# Redesigning a nanobody against ribosomal protein uL24

The target is bacterial large ribosomal subunit protein uL24: MYKRVKIRKGDTVKVIAGGNKGKTGTVMQVLRKDDRVLVENVNMVTKHVKPSPANPQGGIEKKEAPIHISNVMVVDASGNATRIGRRRGDDGKLVRYSKKSDQSLN

The starting nanobody, numbered sequentially along its chain: EVQLVESGGGLVQAGGSLRLSCAASGSISSDTFMGWYRQAPGKQRVVVASIHGSSRIYYSNSVKGRFTISRDNAKNTVYLQMNSLKPEDTAVYYCWLLNRDFLSYWGQGTQVTVSS

Here is the predicted structure of the unmutated complex.
């Protein structure tokens, strides 16, 4: 079964399931092969960085871990968590829109 | 806790201009929506314009080309430049912020009256 990922880098999403439920953030990256996204400052995990020539002390870093697209919803310009549709815009190209508010998304 | 304070409303003749300002107090992430809603007498509050961060902008169709939203993140302030005002723009204008916990904050509103 073929799926399209409608979420793009730069979208604002609300997490709708899991330990980060209710949080919002900007999509930093879409991992299309896994149907996952990285969302800024959401789903933070601790990574231990080993000492290296470039970073002799190493240390502890916090990083965003991927979230499956089924666990987020895009937030439109009115602040609604919404499903996304596609339609032709004024220039004839497909644009995404909020199904809740009918607003175009970039 | 965020408090929003609007200014810049008033009475203006059709074809005129006004500039609204909204200063936010408190700790505000740049990864938020700020914007403007308006409520005309007897009608529901509706979005006029919004900005996410510093550059992701939306305008309602009724104001596109006439209004300009901008945001100064250093001052936690959002602006609405309203040009070519029409009597139909008469409303109470509310500053709006949506935070990272999906909570909305509203200003008290500022009256804009456009006389014909």
């Amino acid at each position: 079964m073929y799926k399209r990922v409608k979420i793009r880098k730069g979208d604002t999403v609300k997490v709708i399931a899991g330990g980060n439920k209710g949080k919002t953030g900007t999509v930093m990256q879409v991992l299309r092969k896994d149907d996952r996204v990285l969302v800024e400052n959401v789903n933070m995990v601790t990574k231990h960085v080993k000492p290296s020539p470039a970073n002799p002390q190493g240390g502890i870093e916090k990083k965003e871990a991927p979230i499956h697209i089924s666990n987020v919803m895009v937030v439109d310009a009115s602040g609604n968590a919404t499903r996304i549709g596609r339609r032709r815009g004024d220039d004839g190209k497909l644009v995404r829109y909020s199904k809740k508010s009918d607003q175009s998304l970039n | 806790e965020v408090q929003l304070v609007e200014s810049g409303g008033g009475l203006v003749q059709a074809g005129g201009s006004l500039r609204l300002s909204c200063a936010a107090s408190g700790s505000i992430s740049s990864d938020t929506f700020m914007g403007w809603y308006r409520q005309a007498p007897g009608k529901q509050r509706v979005v006029v314009a919004s900005i996410h961060g510093s550059s992701r902008i939306y305008y309602s169709n009724s104001v596109k080309g006439r209004f300009t939203i901008s945001r100064d993140n250093a001052k936690n302030t959002v602006y609405l430049q309203m040009n070519s005002l029409k009597p139909e723009d008469t409303a109470v204008y509310y500053c709006w912020l949506l935070n990272r916990d999906f909570l909305s904050y509203w200003g008290q509103g500022t009256q804009v009256t456009v006389s014909s």

All structures and binding outcomes here are computed predictions, not measurements.

## Round 1: Asp31Glu

Binder Asp31, in CDR1, hydrogen-bonds to target Thr26 and lies near the like-charged Glu40. With Asp31Glu introduced, predicted affinity rises, and the variant becomes the best design so far. Glutamate keeps both the bond and the acidic neighbor, so the contacts do not explain the gain.

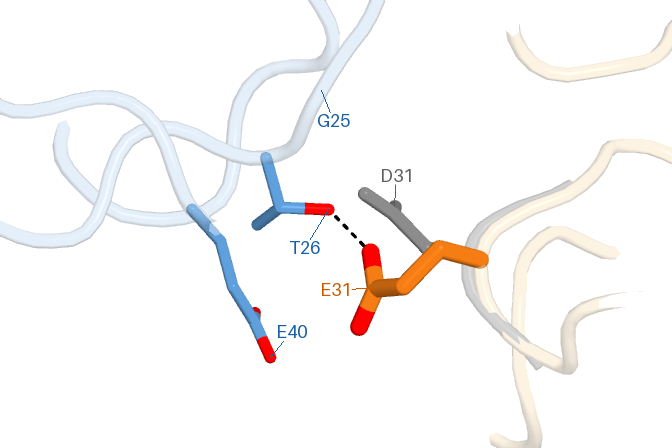
Asp31Glu near target Thr26 and Glu40, with the old side chain gray, the new one orange and target residues blue. The close-ups each come from a single predicted structure, whose polar contacts are dashed; only those that persist from model to model count as bonds in the text.

## Round 2: Glu31Leu/Arg100Gln

Binder Glu31 bonds to target Thr26. In CDR3, Arg100 makes a backbone-to-backbone hydrogen bond with target Thr24, plus further bonds to Thr24 and the Glu40 backbone. According to the prediction, the Glu31Leu/Arg100Gln variant binds about as well as the best design so far, and it is not kept.

Leu31 has no lasting contact, and Gln100 retains only the backbone pairing. New contacts elsewhere, including a salt bridge from binder Arg56 to target Asp11, may offset the losses.

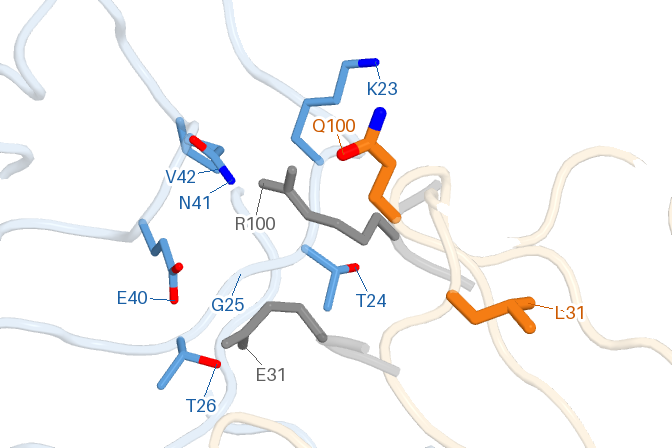
Glu31Leu/Arg100Gln beside target Thr24, Thr26 and Glu40.

## Round 3: Arg100His

This swap replaces only Arg100, the binder's link to target Thr24 and Glu40. Carrying Arg100His, the binder is predicted to bind worse than the best design so far, so arginine stays. Histidine keeps the Thr24 bonds and loses the one to Glu40. Glutamine lost that bond too, so the rigid ring may simply fit poorly here.

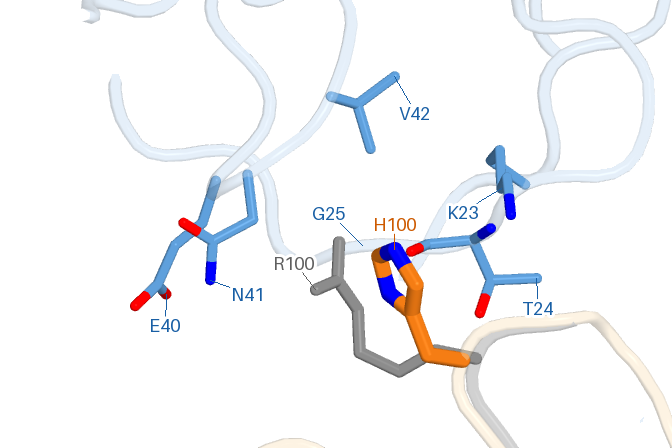
Arg100His beside target Thr24 and Glu40.

## Round 4: Ser50Gly/Phe102Ser

Binder Ser50, in CDR2, hydrogen-bonds to the backbone of target Ala77, while Phe102, in CDR3, rests against target Lys14, Thr24, Val75, Gly79 and Ala81. The Ser50Gly/Phe102Ser variant, set against the best design so far, is a far weaker predicted binder and is dropped. No reliable bound structure emerges. Losing a hydroxyl and a broad nonpolar surface together probably removes too much, though the two effects cannot be separated.

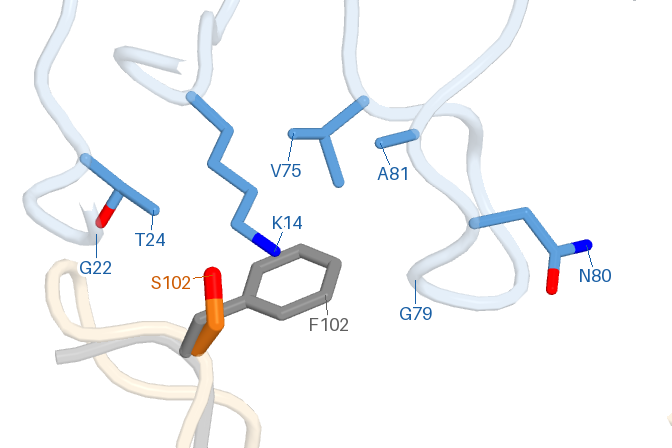
Phe102Ser, laid onto the earlier pose, near target Lys14, Val75 and Ala81.

## Round 5: Arg100Gly

Binder Arg100 still bonds to target Thr24 and Glu40. With Arg100Gly introduced, computed affinity rises, and the swap is carried forward.

Glycine preserves the backbone pairing with Thr24, which needs no side chain. Elsewhere, binder Tyr37 settles against target Ser78, and Arg56 reaches target Asp11 and Asn106, while Leu98 and Phe102 give up some packing. Removing bulk may let the loop seat more comfortably.

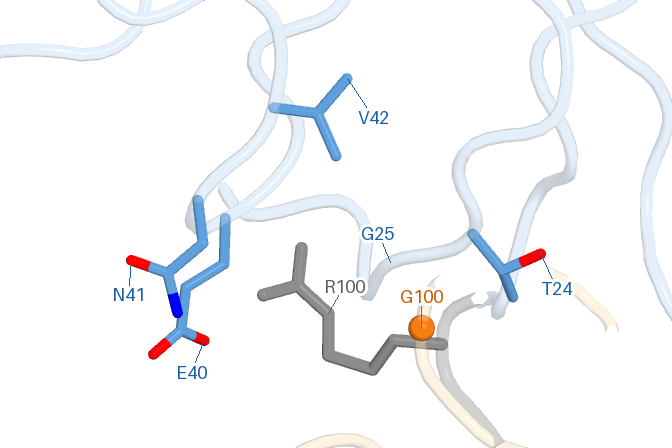
Arg100Gly beside target Thr24, Gly25 and Glu40.

## Round 6: His52Phe

Binder His52, in CDR2, lies against target Thr12 and hydrogen-bonds to it and to the Gly10 backbone. According to the prediction, the His52Phe variant binds far worse than the best design so far, and it is set aside. The model cannot place it with confidence. Phenylalanine cannot form histidine's side-chain hydrogen bonds, and in this sequence apparently nothing compensates.

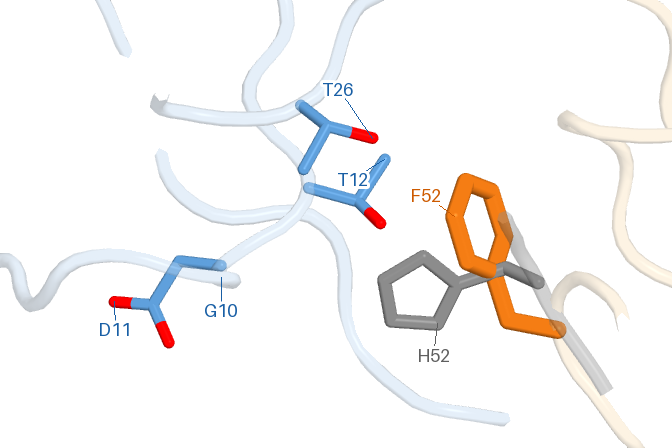
His52Phe near target Gly10 and Thr12.

## Round 7: Tyr58Arg

Binder Tyr58, in CDR2, packs against target Ala77 and Gln103. Carrying Tyr58Arg, the binder is expected to bind far worse than the best design so far, so tyrosine remains. The variant has no dependable pose. A flexible, charged chain is probably a poor substitute for a flat ring spanning these two residues.

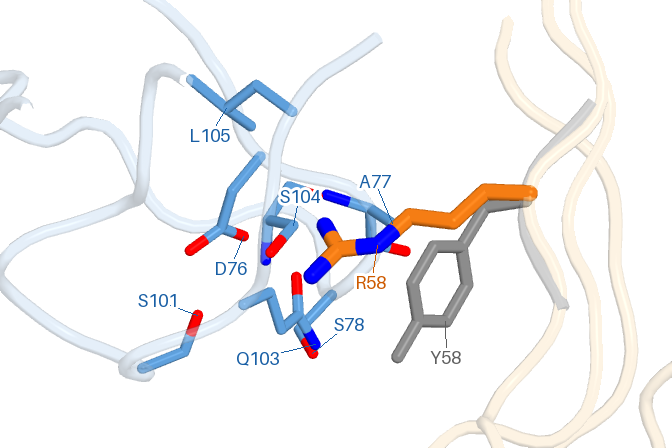
Tyr58Arg, laid onto the earlier pose, near target Ala77 and Gln103.

## Round 8: Glu31Asn/His52Phe/Ser55Gly

Binder Glu31 now rests on target Thr26, still near Glu40. His52 bonds to target Gly10 and Thr12, and Ser55, also in CDR2, has no persistent contact. The Glu31Asn/His52Phe/Ser55Gly variant, set against the best design so far, is a stronger predicted binder, and all three swaps are kept.

Phe52 packs against target Asp76 and Ala77, binder Ser54 takes up bonding to the Gly10 backbone, and Ser50 adds packing on Ala77. Asn31 only grazes Glu40 and no longer carries a like charge, while Gly55 stays off the target. Since His52Phe alone fared badly, its effect depends on its companions. Perhaps glycine lets CDR2 rearrange around the ring.

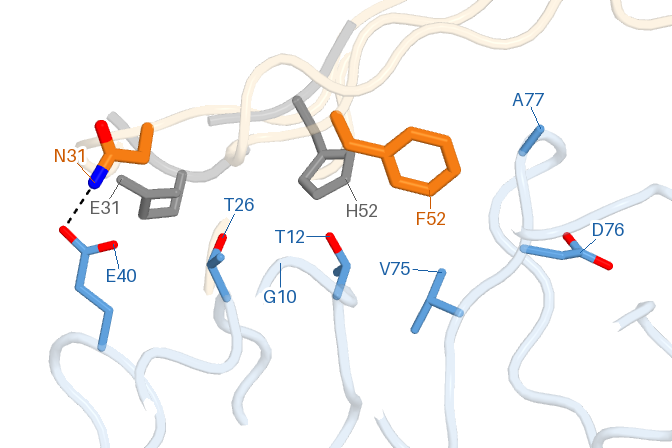
His52Phe and Glu31Asn with target Thr26, Glu40, Asp76 and Ala77.

## Round 9: Phe52Ala/Arg56Leu

Binder Phe52 covers target Asp76 and Ala77. Arg56, in CDR2, bonds to the backbones of target Lys9 and Leu105 and forms a salt bridge with Asp11, although target Arg96 is close. With Phe52Ala/Arg56Leu introduced, predicted affinity falls sharply, and the pair is discarded.

Ala52 merely brushes Thr12, Leu56 touches only Asn106, and binder Ser50 loses its packing on Ala77. The loss of the ring, of the polar bonds or of both could be responsible.

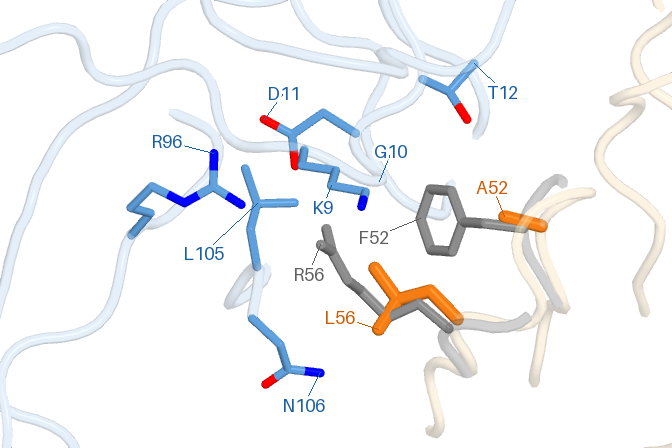
Phe52Ala/Arg56Leu near target Asp11, Thr12 and Asn106.

## Round 10: Phe33Leu/Asp101Asn

Binder Phe33, in CDR1, packs against target Thr12, Val75 and Ala77, while Asp101, in CDR3, hardly reaches target Gly22. According to the prediction, the Phe33Leu/Asp101Asn variant binds better than the best design so far, and it takes over.

Leu33 keeps only Ala77, but binder Phe52 extends onto Thr12, suggesting that the smaller neighbor makes room. Asn101 hydrogen-bonds to target Lys23. Binder Arg56 loses both its salt bridge and its closeness to target Arg96. Neither swap can be credited alone.

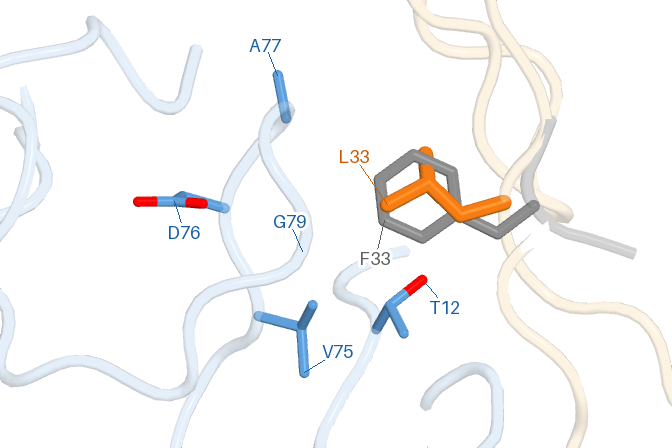
Phe33Leu beside target Thr12, Val75 and Ala77.

## Round 11: Gly53Ala/Tyr58Thr

Binder Gly53, in CDR2, skims target Thr26, and Tyr58 spans target Ala77 and Gln103. Carrying Gly53Ala/Tyr58Thr, the binder is modelled to bind worse than the best design so far, and neither swap is kept.

Ala53 adds no contact, and Thr58 reaches only Ala77. Shorter reach at 58 or crowding at 53 may outweigh the contacts gained by binder Asn31 and Val47.

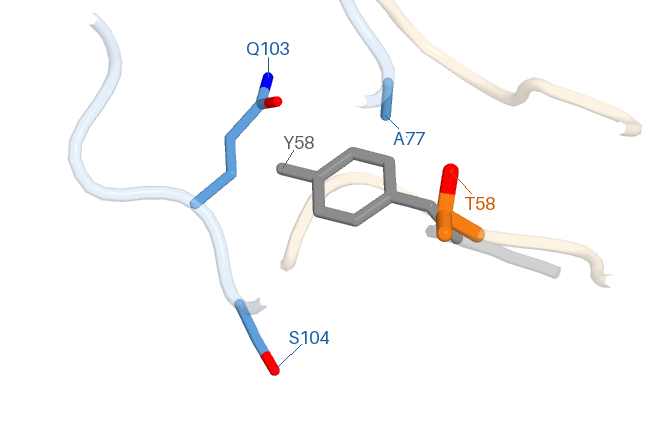
Tyr58Thr beside target Ala77 and Gln103.

## Round 12: Ser50Trp/Trp96Leu/Gly100His

Binder Ser50 bonds to and rests on target Ala77, Trp96 in CDR3 lies against target Ser78 and Gly79, and Gly100 pairs with the Thr24 backbone. The Ser50Trp/Trp96Leu/Gly100His variant, set against the best design so far, is a much weaker predicted binder and is dropped. No convincing complex forms. Tryptophan may crowd Ala77, leucine offers less flat surface, and histidine was already unfavorable at 100.

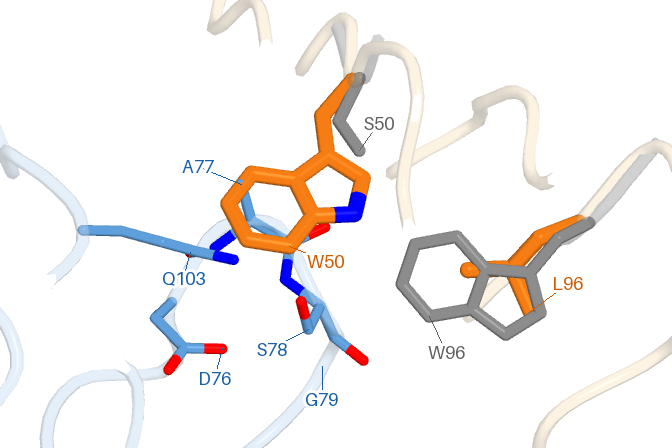
Ser50Trp and Trp96Leu, laid onto the earlier pose, near target Ala77, Ser78 and Gly79.

## Round 13: Leu33Asn/Gly100Leu/Phe102Gln

Binder Leu33 touches target Ala77, Gly100 pairs with target Thr24, and Phe102 covers target Lys14, Val75 and Ala81. With Leu33Asn/Gly100Leu/Phe102Gln introduced, computed affinity drops steeply, and the variant is set aside. Its placement is uncertain. Two nonpolar contacts turn polar while bulk returns to position 100, and any of these changes could contribute.

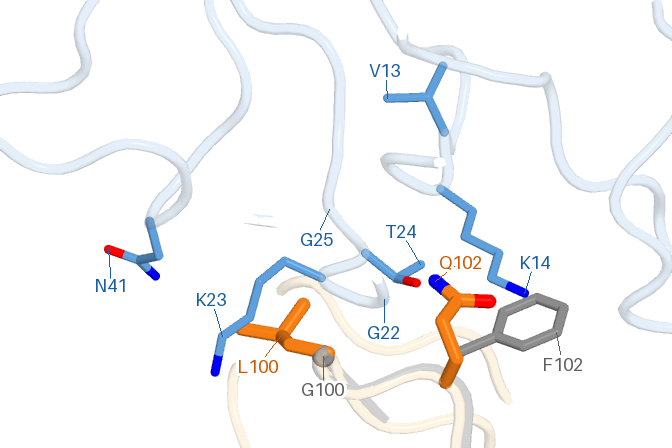
Phe102Gln and Gly100Leu, laid onto the earlier pose, near target Lys14 and Thr24.

## Round 14: Leu98Pro/Phe102Glu

Binder Leu98, in CDR3, lightly touches target Val75 and Gly79, beside the patch that Phe102 covers. According to the prediction, the Leu98Pro/Phe102Glu variant binds far worse than the best design so far, and it is not kept.

Pro98 only grazes target Thr24, and Glu102 finds no stable partner. Binder Gly100 and Asn101 also lose their bonds to Thr24 and Lys23. Proline may distort the loop, and a carboxylate probably suits this largely nonpolar patch poorly.

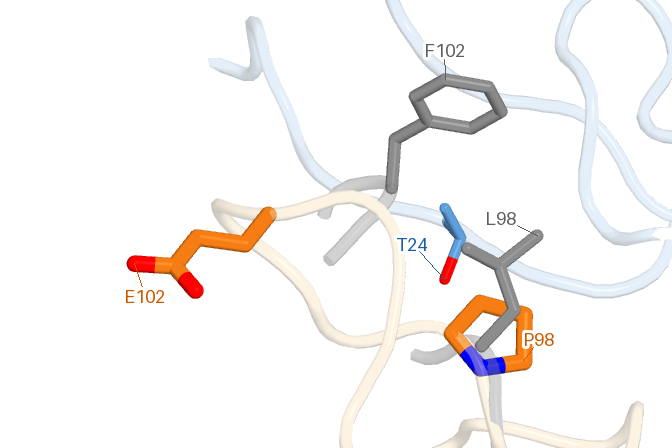
Leu98Pro/Phe102Glu near target Thr24, with the old binder laid onto the new pose.

## Round 15: Ser50Arg/Ser54Phe/Arg56Lys

Binder Ser50 and Ser54 bond to the backbones of target Ala77 and Gly10, respectively. Arg56 now only skims target Ser104, Leu105 and Asn106. Carrying Ser50Arg/Ser54Phe/Arg56Lys, the binder is predicted to bind far worse than the best design so far, so all three are discarded. The model finds no trustworthy pose. Large side chains probably cannot fit where the serines approach the target backbone so closely.

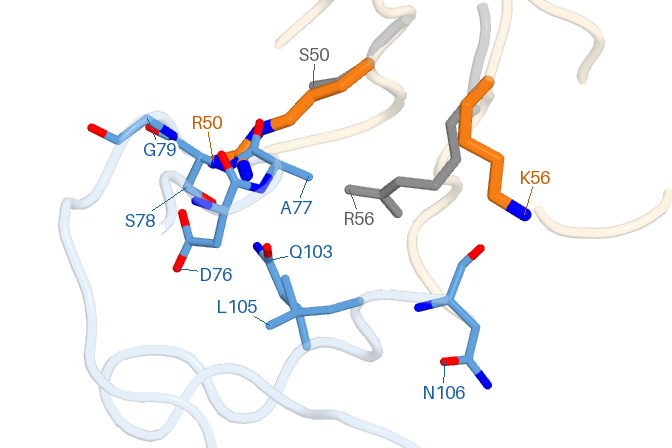
Ser50Arg and Arg56Lys, laid onto the earlier pose, near target Ala77, Leu105 and Asn106.

## Round 16: Phe52Ile/Asn101Gln

Binder Phe52 packs against target Thr12, Asp76 and Ala77, and Asn101 bonds to target Lys23. The Phe52Ile/Asn101Gln variant, set against the best design so far, is a far weaker predicted binder and is dropped.

Ile52 just brushes Gly10 and Thr12, and Gln101 misses Lys23. Binder Ser50 and Ser54 lose their backbone bonds, although Arg56 regains its salt bridge to target Asp11. Shape and length seem to matter even when polarity is conserved.

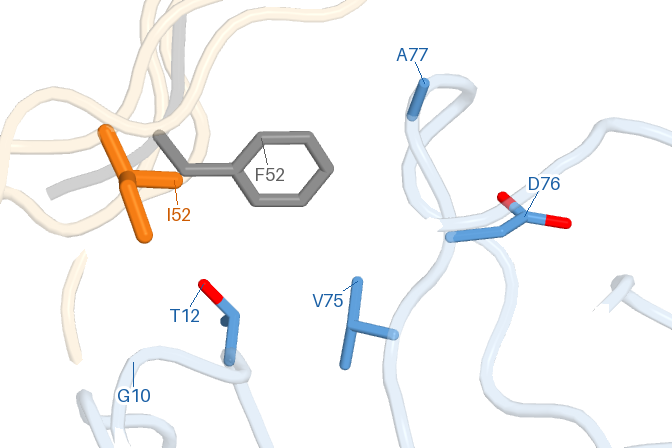
Phe52Ile near target Thr12, Asp76 and Ala77.

## Round 17: Gly53Ile

Binder Gly53 makes only glancing contact with target Thr26. With Gly53Ile introduced, expected affinity falls, so glycine stays. Isoleucine touches Thr26 no more firmly, and binder Ser54 loses its hold on target Gly10. The branched side chain probably shifts the loop.

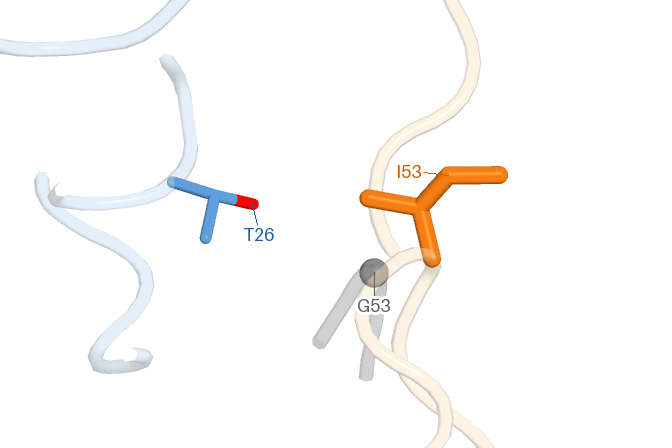
Gly53Ile beside target Thr26.

## Round 18: Phe102Asn

Binder Phe102 rests on target Lys14, Val75 and Ala81. According to the prediction, the Phe102Asn variant binds worse than the best design so far, and it is not adopted. Asparagine keeps Lys14 and gains a hydrogen bond to target Thr24, but leaves Val75 and Ala81. One polar bond apparently does not repay the lost nonpolar packing.

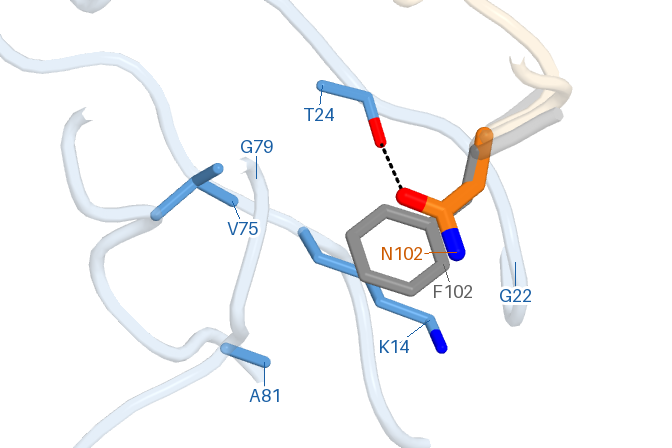
Phe102Asn among target Lys14, Thr24, Val75 and Ala81.

## The final design

The best design overall comes from round 10: EVQLVESGGGLVQAGGSLRLSCAASGSISSNTLMGWYRQAPGKQRVVVASIFGSGRIYYSNSVKGRFTISRDNAKNTVYLQMNSLKPEDTAVYYCWLLNGNFLSYWGQGTQVTVSS

It differs from the start by Asp31Asn/Phe33Leu/His52Phe/Ser55Gly/Arg100Gly/Asp101Asn. It is predicted to bind far better than the starting nanobody, and its interface is modelled with confidence.

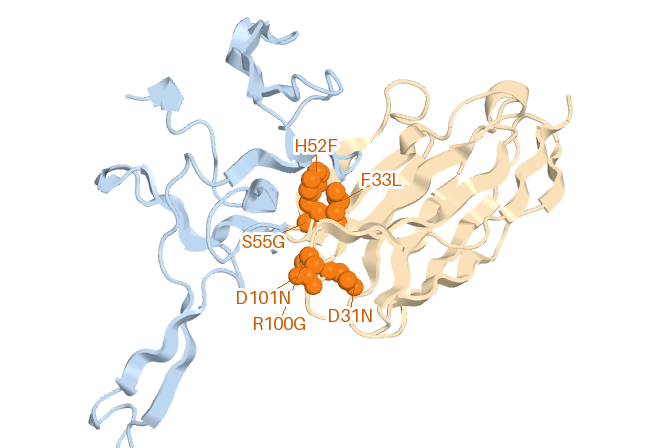
The final complex, with the target pale blue, the binder pale orange and side chains that differ from the start as orange spheres.

## What this target wants from a binder

The predictions favor close packing around the target's Ala77–Gly79 stretch, supplied by binder Leu33, Tyr37, Phe52, Tyr58 and Trp96. They also favor an aromatic ring at binder position 102, over target Lys14, Val75 and Ala81. The evidence is most direct for Tyr58 and Phe102, each tested by a single swap. Phe52 is favored only in company, having arrived with Asn31 and Gly55.

Small residues suit the places where the binder approaches target backbone: serine at 50 and 54, bonding to Ala77 and Gly10, and glycine at 100, pairing with Thr24. Glycine is also preferred at 53, and the best design uses asparagine at 101 to reach target Lys23.

The predictions argue against bulk at these tight positions and against polar or charged replacements for the rings at 58 and 102. They also give little reason to trade packing for the salt bridge to target Asp11, which appears in both stronger and weaker predicted binders.